# Tuning an antibody Fv against an FCP1 homology domain

The target is an FCP1 homology domain-containing protein from unclassified Elusimicrobiota, possibly a single domain of it.

Target sequence: MNIAIDIDDTVTAMPEFFKALTETFAKKGHQVHIVTSRAEVGENRKKTIEELSGLGVVFHKLYFLPTQSIAEETCPHQELDWYNKYLHQKVAYCLQNDISVYFDDDPKVIELFKKFAPKIKILQPVK

Starting Fv: VH: EVKLDETGGGLVQPGRPMKLSCVASGFESEKREMNWVRQSPEKGLEWVAQIRNPKLKSETYYSDSVKGRFTISRDDSKSSVYLQMNNLRVEDMGIYYCTGFQNLRWYWGQGTSVTVSS VL: DVVMTQTPLSLPVSLGDQASISCRSSQSLVFIWGPDVNRWYLQKPGQSPKVLIYKVSNRASGVPDRFSGSGSGTDFTLKISRVEAEDLGVYFCSQELDVPITFGGGTKLEIK

Numbering is sequential along each chain, not an antibody scheme. Binder residues are marked VH or VL, and all others belong to the target. Structures and effects on binding are all computed, not measured by experiment.

The site centers on a loop running through Pro66 and Thr67 into a helix from Gln68 to Thr74. VH Glu33 hydrogen-bonds to the start of that helix, while VH Arg32 and VL Arg39 form salt bridges with Glu72 and Glu73, respectively. CDR-H2 meets Trp82, Tyr83 and Tyr86, and CDR-L1 reaches Tyr63, Gln89 and Ala92. Each mutant is built on and compared with the template, the best design so far.

## 1. VL 98

VL aspartate 98 to glutamine replaces a CDR-L3 residue with no stable target contact. The predicted effect on binding is favorable, and this mutant becomes the template. The glutamine has no stable partner here either, so the contacts don't explain the gain.

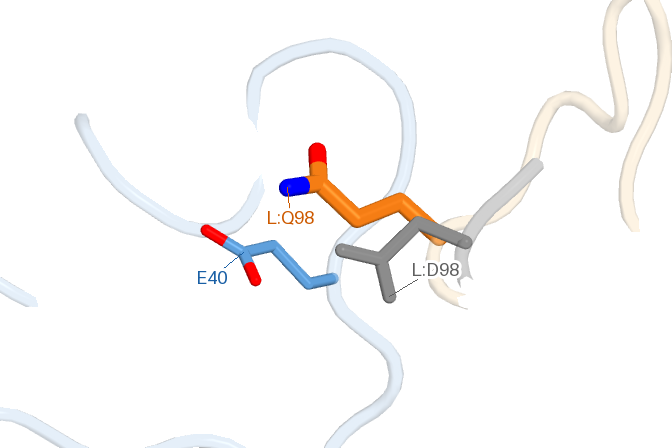
VL aspartate 98 to glutamine near Glu40, with the old side chain gray, the new one orange and the target blue. The close-ups each come from a single predicted structure, whose polar contacts are dashed; a bond that most other predictions lack is treated as absent in the text.

## 2. VH 31, 32; VL 37, 97

VH lysine 31 to asparagine and arginine 32 to lysine alter the partners of Gln68 and Glu72. VL valine 37 to threonine and leucine 97 to methionine replace residues that graze Ile70 and rest on Pro66. With these in place, predicted binding is far weaker, and the template stays.

The backbone hydrogen bond to Gln68, the Glu72 salt bridge and the Pro66 packing all survive, leaving the drop unexplained.

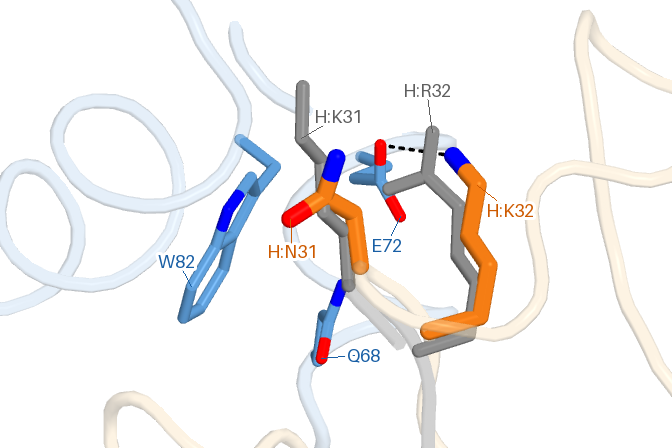
VH lysine 31 to asparagine and arginine 32 to lysine, beside Gln68, Glu72 and Trp82.

## 3. VH 33, 52; VL 32, 97

VH glutamate 33 to asparagine and arginine 52 to tyrosine replace hydrogen-bond partners of Thr67 through Ser69, and of Ser37 and Tyr86. VL isoleucine 32 to tyrosine and leucine 97 to tyrosine alter packing against Tyr63, Tyr93 and Pro66. Scoring suggests much poorer binding, so none is kept.

VH Asn33 holds only Gln68, and VH Tyr52 merely leans on Ala39. The lost hydrogen bonds probably outweigh a new backbone bond between VL Tyr32 and Gln96.

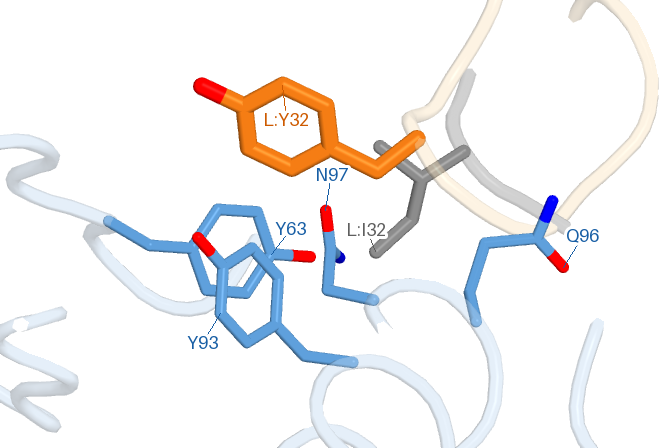
VL isoleucine 32 to tyrosine, beside Tyr63, Tyr93 and Gln96.

## 4. VH 31, 104; VL 31

VH lysine 31 to asparagine, at Gln68, joins VH leucine 104 to phenylalanine, at Glu73. VL phenylalanine 31 to tyrosine changes a ring lying on Pro66, Ile70 and Thr74. The computed effect is favorable, and all three enter the template.

VL Tyr31 keeps the ring's packing and adds a hydrogen bond to Gln89, while VH Phe104 extends to Gln78. Either could help, since both add contacts while preserving their old ones.

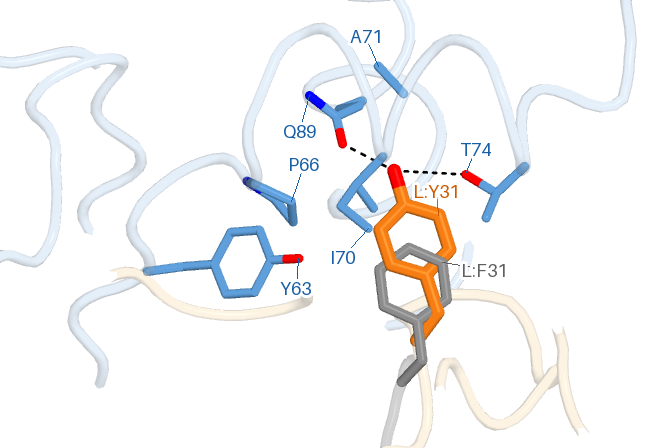
VL phenylalanine 31 to tyrosine, among Pro66, Ile70, Thr74 and Gln89.

## 5. VH 53; VL 54, 96

VH asparagine 53 to phenylalanine replaces a residue that hydrogen-bonds to Gln68 and touches Trp82. VL tyrosine 54 to methionine alters a Glu73 contact, and VL glutamate 96 to isoleucine a faint one with Thr67 and Ile70. With these substitutions, modelled binding is much weaker, and the template stands.

VH Phe53 packs against Gln68, Trp82, Tyr83 and Tyr86, but the Gln68 hydrogen bond goes, as do VH Glu33's bonds to Thr67 and Ser69. Added bulk may displace that polar network.

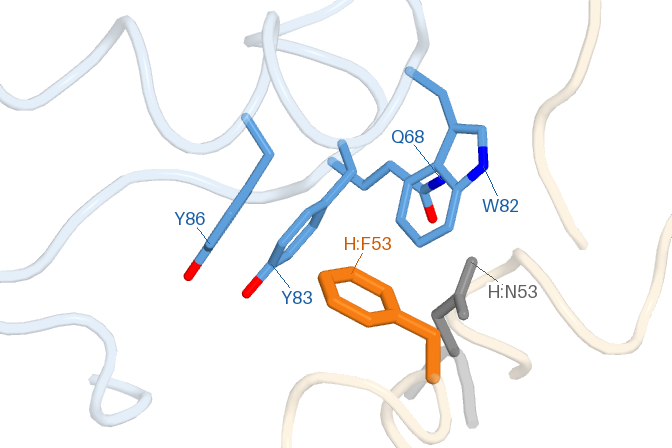
VH asparagine 53 to phenylalanine, beside Gln68, Trp82, Tyr83 and Tyr86.

## 6. VH 53, 101; VL 33, 100

VH asparagine 53 to proline comes with VH phenylalanine 101 to tyrosine, over Ser69, Glu72 and Glu73. VL tryptophan 33 to tyrosine changes a ring touching Thr74, Cys75, Pro76 and Ala92, and VL proline 100 to tyrosine a residue without a stable partner. Scoring points to better binding, and all four carry forward.

VL Tyr33 keeps those contacts and adds hydrogen bonds to His88 and the backbones of His88 and Gln89. VL Tyr100 reaches Val41, while VH Pro53 and VH Tyr101 preserve their predecessors' packing. The slimmer, hydroxyl-tipped ring at VL 33 plausibly helps, though its share isn't isolated.

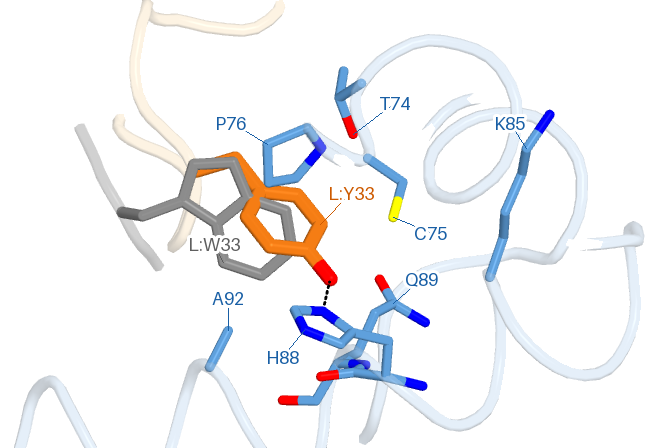
VL tryptophan 33 to tyrosine, among Thr74, Pro76, His88, Gln89 and Ala92.

## 7. VH 33, 56, 104; VL 54

VH glutamate 33 to tyrosine sits at the helix start, and VH leucine 56 to tyrosine against Trp82 and Tyr86. VH phenylalanine 104 to arginine and VL tyrosine 54 to asparagine replace rings on Glu73. The predicted effect is strongly unfavorable, and the mutant is dropped.

VH Tyr33 lacks the bonds to Thr67 and Ser69, and Glu73 loses much of its aromatic cover. A hydrogen bond from VH Arg104 to Gln78 apparently cannot compensate.

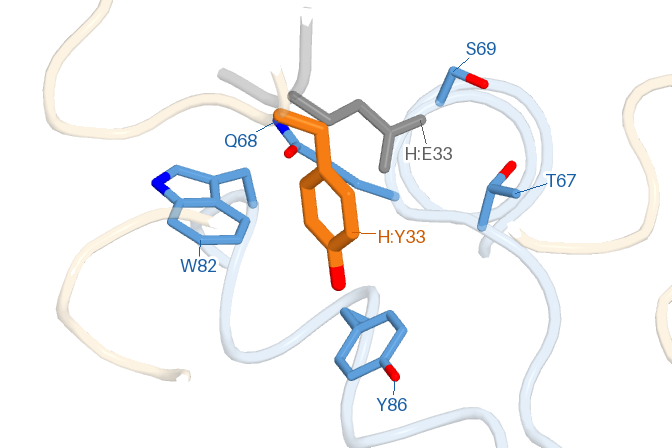
VH glutamate 33 to tyrosine, beside Thr67, Gln68 and Ser69.

## 8. VH 104; VL 31, 33

VH phenylalanine 104 to leucine alters the contact with Glu73 and Gln78. VL tyrosine 31 to methionine and tyrosine 33 to phenylalanine replace two hydrogen-bond partners of Gln89. With these in place, binding is expected to be far weaker, so the template remains.

VH Leu104 and VL Met31 make no lasting contact, and VL Phe33 only brushes Tyr63 and Gln96. The tyrosine hydroxyls may be what seats CDR-L1 in this template.

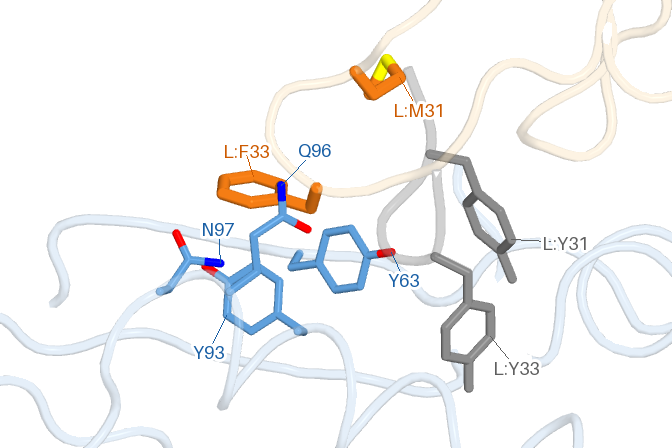
VL tyrosine 33 to phenylalanine and tyrosine 31 to methionine near Tyr63 and Gln96, with the old binder overlaid on the new pose.

## 9. VH 52; VL 31, 33, 54

VH arginine 52 to glutamate reverses a charge beside Ser37 and Tyr86. VL tyrosine 31 to arginine and tyrosine 33 to proline replace the rings at Thr74 and Gln89, and VL tyrosine 54 to tryptophan enlarges one at Glu73. Scoring suggests far poorer binding, and nothing carries forward.

VH Glu52 loses touch with the target. VL Arg31 turns to a salt bridge with Glu40, and VL Pro33 lies against Tyr63, Tyr93 and Gln96, likely poor replacements for the tyrosines' contacts.

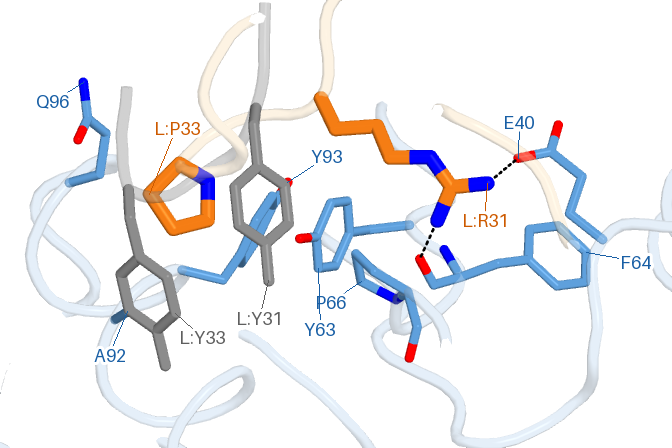
VL tyrosine 33 to proline and tyrosine 31 to arginine near Glu40, Tyr63 and Tyr93, with the old binder overlaid on the new pose.

## 10. VL 32, 96, 98, 99

VL isoleucine 32 to phenylalanine sits against Tyr63, Gln89 and Ala92, and VL glutamate 96 to alanine near Thr67 and Ile70. VL glutamine 98 to asparagine shortens a residue that now touches Glu40 and bonds to Phe64's backbone, while VL valine 99 to leucine enlarges one on Ala39. The computed effect is unfavorable, and the template holds.

VL Phe32 lacks isoleucine's backbone bond with Gln96, VL Asn98 misses Phe64, and VL Leu97 lets go of Pro66 and Thr67. A looser CDR-L3 may contribute.

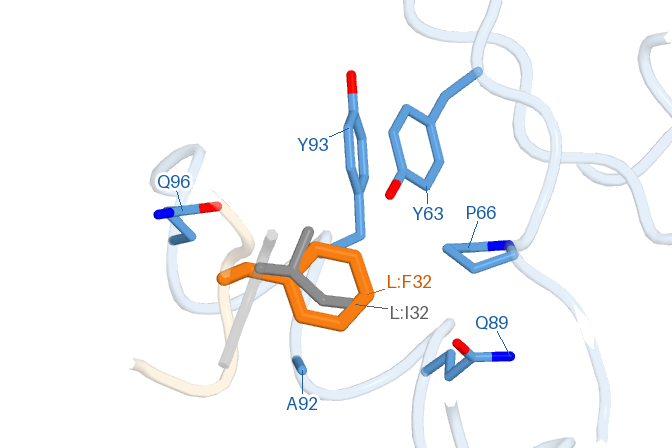
VL isoleucine 32 to phenylalanine, among Tyr63, Gln89, Ala92 and Gln96.

## 11. VL 96

VL glutamate 96 to alanine, now alone, trims a side chain that grazes Thr67 and Ile70. With alanine in place, predicted binding is about the same, and the template is unchanged. Alanine grazes the same pair, so mutant 10's loss probably involves its other substitutions.

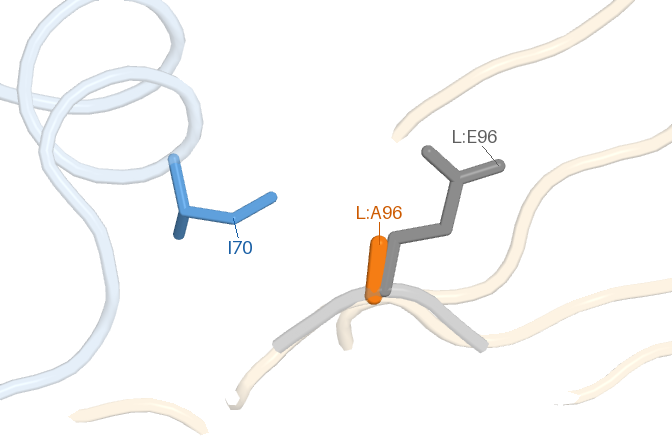
VL glutamate 96 to alanine, beside Ile70.

## 12. VH 52; VL 54, 98, 99

VH arginine 52 to isoleucine replaces the partner of Ser37 and Tyr86. VL tyrosine 54 to aspartate, glutamine 98 to arginine and valine 99 to histidine change residues touching Glu73, Glu40 and Ala39, respectively. Scoring indicates much poorer binding, and the mutant is set aside.

VL Arg98 gains a salt bridge with Glu40, but VH Ile52 finds no partner and VL Asp54 puts negative charge beside Glu73. Lost hydrogen bonds and repulsion are both plausible costs.

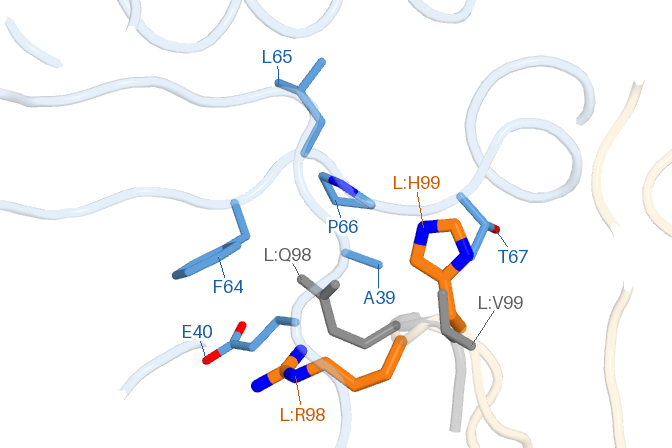
VL valine 99 to histidine and glutamine 98 to arginine, beside Ala39, Glu40, Phe64 and Thr67.

## 13. VH 33, 53; VL 96

VH glutamate 33 to glutamine neutralizes the partner of Thr67 through Ser69. With it come VH proline 53 to valine, at Trp82, and VL glutamate 96 to isoleucine, near Ile70. The modelled effect is strongly unfavorable, so the template stays.

VH Val53 still touches Trp82 and VL Ile96 meets Ile70, but VH Gln33 bonds only to Ser69. A carboxylate likely suits the free backbone NH groups at a helix start better than an amide does. However, VL Ile96 also appears in mutant 5 and may share the blame.

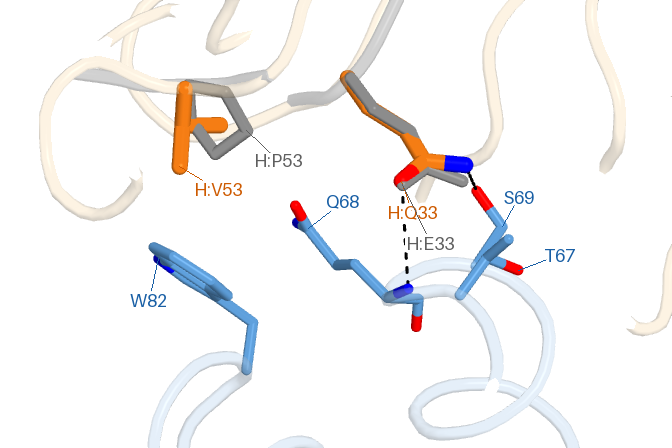
VH glutamate 33 to glutamine and proline 53 to valine, beside Thr67, Gln68, Ser69 and Trp82.

## 14. VH 32

VH arginine 32 to lysine swaps the cation paired with Glu72. With lysine there, expected binding roughly matches the template, which keeps its arginine. The salt bridge persists, so either cation seems to serve. Since VH Asn31 is also tolerated, suspicion for mutant 2 shifts toward its VL substitutions, albeit on a different template.

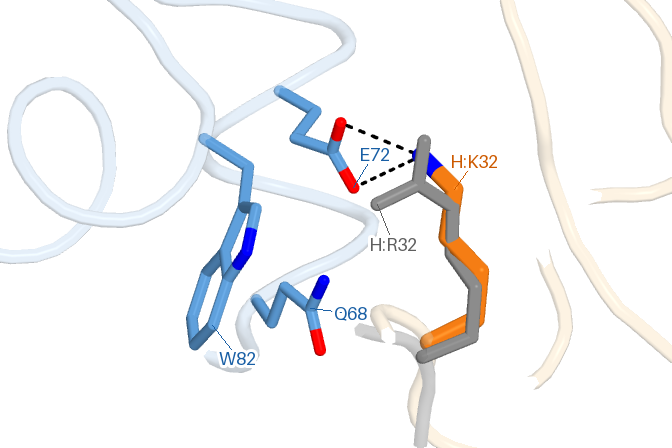
VH arginine 32 to lysine, beside Gln68, Glu72 and Trp82.

## 15. VH 32, 53, 101; VL 55

VH arginine 32 to asparagine and proline 53 to glutamate alter partners of Glu72 and Trp82. VH tyrosine 101 to isoleucine replaces the ring over Ser69, Glu72 and Glu73, and VL lysine 55 to asparagine a residue on Glu73 and Thr74. Scoring suggests far poorer binding, and none is adopted.

The Glu72 salt bridge disappears, VH Ile101 reaches only Ser69, and VL Asn55 scarcely meets the helix. Stripping positive charge and packing from this acidic surface is the likely cost.

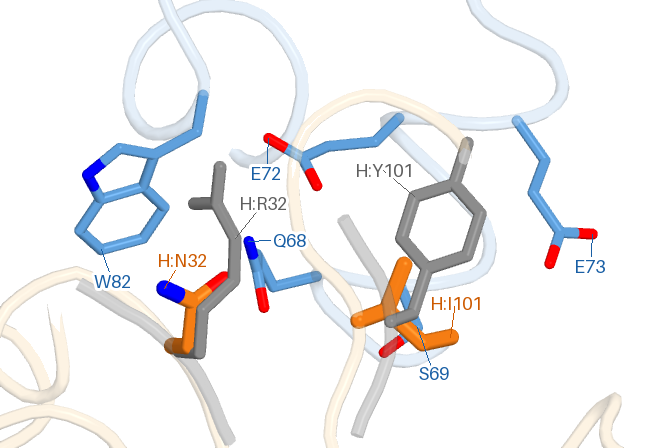
VH tyrosine 101 to isoleucine and arginine 32 to asparagine, beside Gln68, Ser69, Glu72 and Glu73.

## 16. VH 56; VL 31, 96

VH leucine 56 to isoleucine, on Trp82 and Tyr86, accompanies VL glutamate 96 to threonine, near Ile70. VL tyrosine 31 to valine replaces a ring hydrogen-bonded to Thr74 and Gln89. The predicted effect is unfavorable, and the template is retained.

VL Val31 touches only Ile70, probably being too short to span the patch. VH Arg52 also loses its bond to Tyr86, so the cost may be shared.

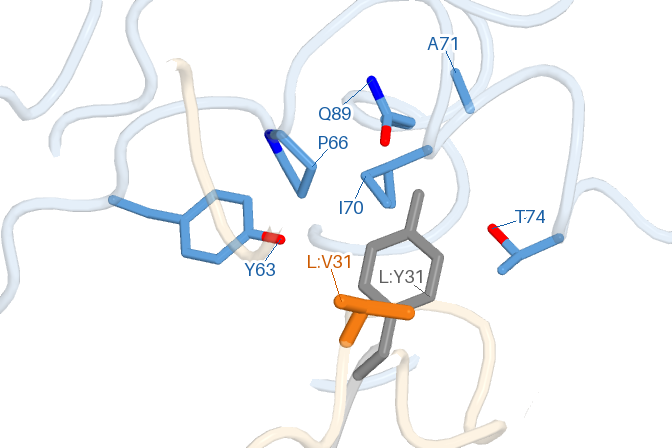
VL tyrosine 31 to valine, among Pro66, Ile70, Thr74 and Gln89.

## What this target wants

The best design is mutant 6, which includes the substitutions of mutants 1 and 4 and is predicted to bind far better than the start, with a confidently modelled interface.

Final Fv: VH: EVKLDETGGGLVQPGRPMKLSCVASGFESENREMNWVRQSPEKGLEWVAQIRPPKLKSETYYSDSVKGRFTISRDDSKSSVYLQMNNLRVEDMGIYYCTGYQNFRWYWGQGTSVTVSS VL: DVVMTQTPLSLPVSLGDQASISCRSSQSLVYIYGPDVNRWYLQKPGQSPKVLIYKVSNRASGVPDRFSGSGSGTDFTLKISRVEAEDLGVYFCSQELQVYITFGGGTKLEIK

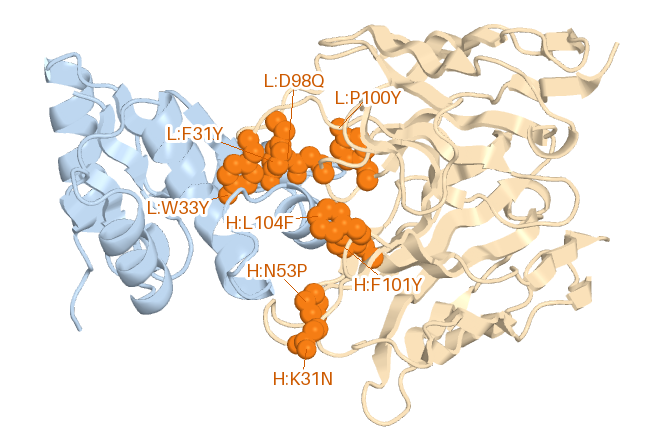
The final complex, with the target pale blue, the binder pale orange and side chains that differ from the start as orange spheres.

The predictions favor glutamate at VH 33 against the helix start, and arginine at VH 52 for Ser37 and Tyr86. Around Glu72 and Glu73, they favor cations at VH 32, VL 39 and VL 55, with aromatic cover from VH 101, VH 104 and VL 54. Tyrosines at VL 31 and VL 33 combine packing with hydrogen bonds around Thr74, His88 and Gln89, and glutamine is preferred to aspartate at VL 98.

Most of this evidence comes from grouped substitutions, so single-position preferences are inferences. Taken together, the predictions argue against disturbing VH Glu33's network, placing an acid beside Glu73, or trading the CDR-L1 tyrosines for side chains that cannot both pack and hydrogen-bond in their place.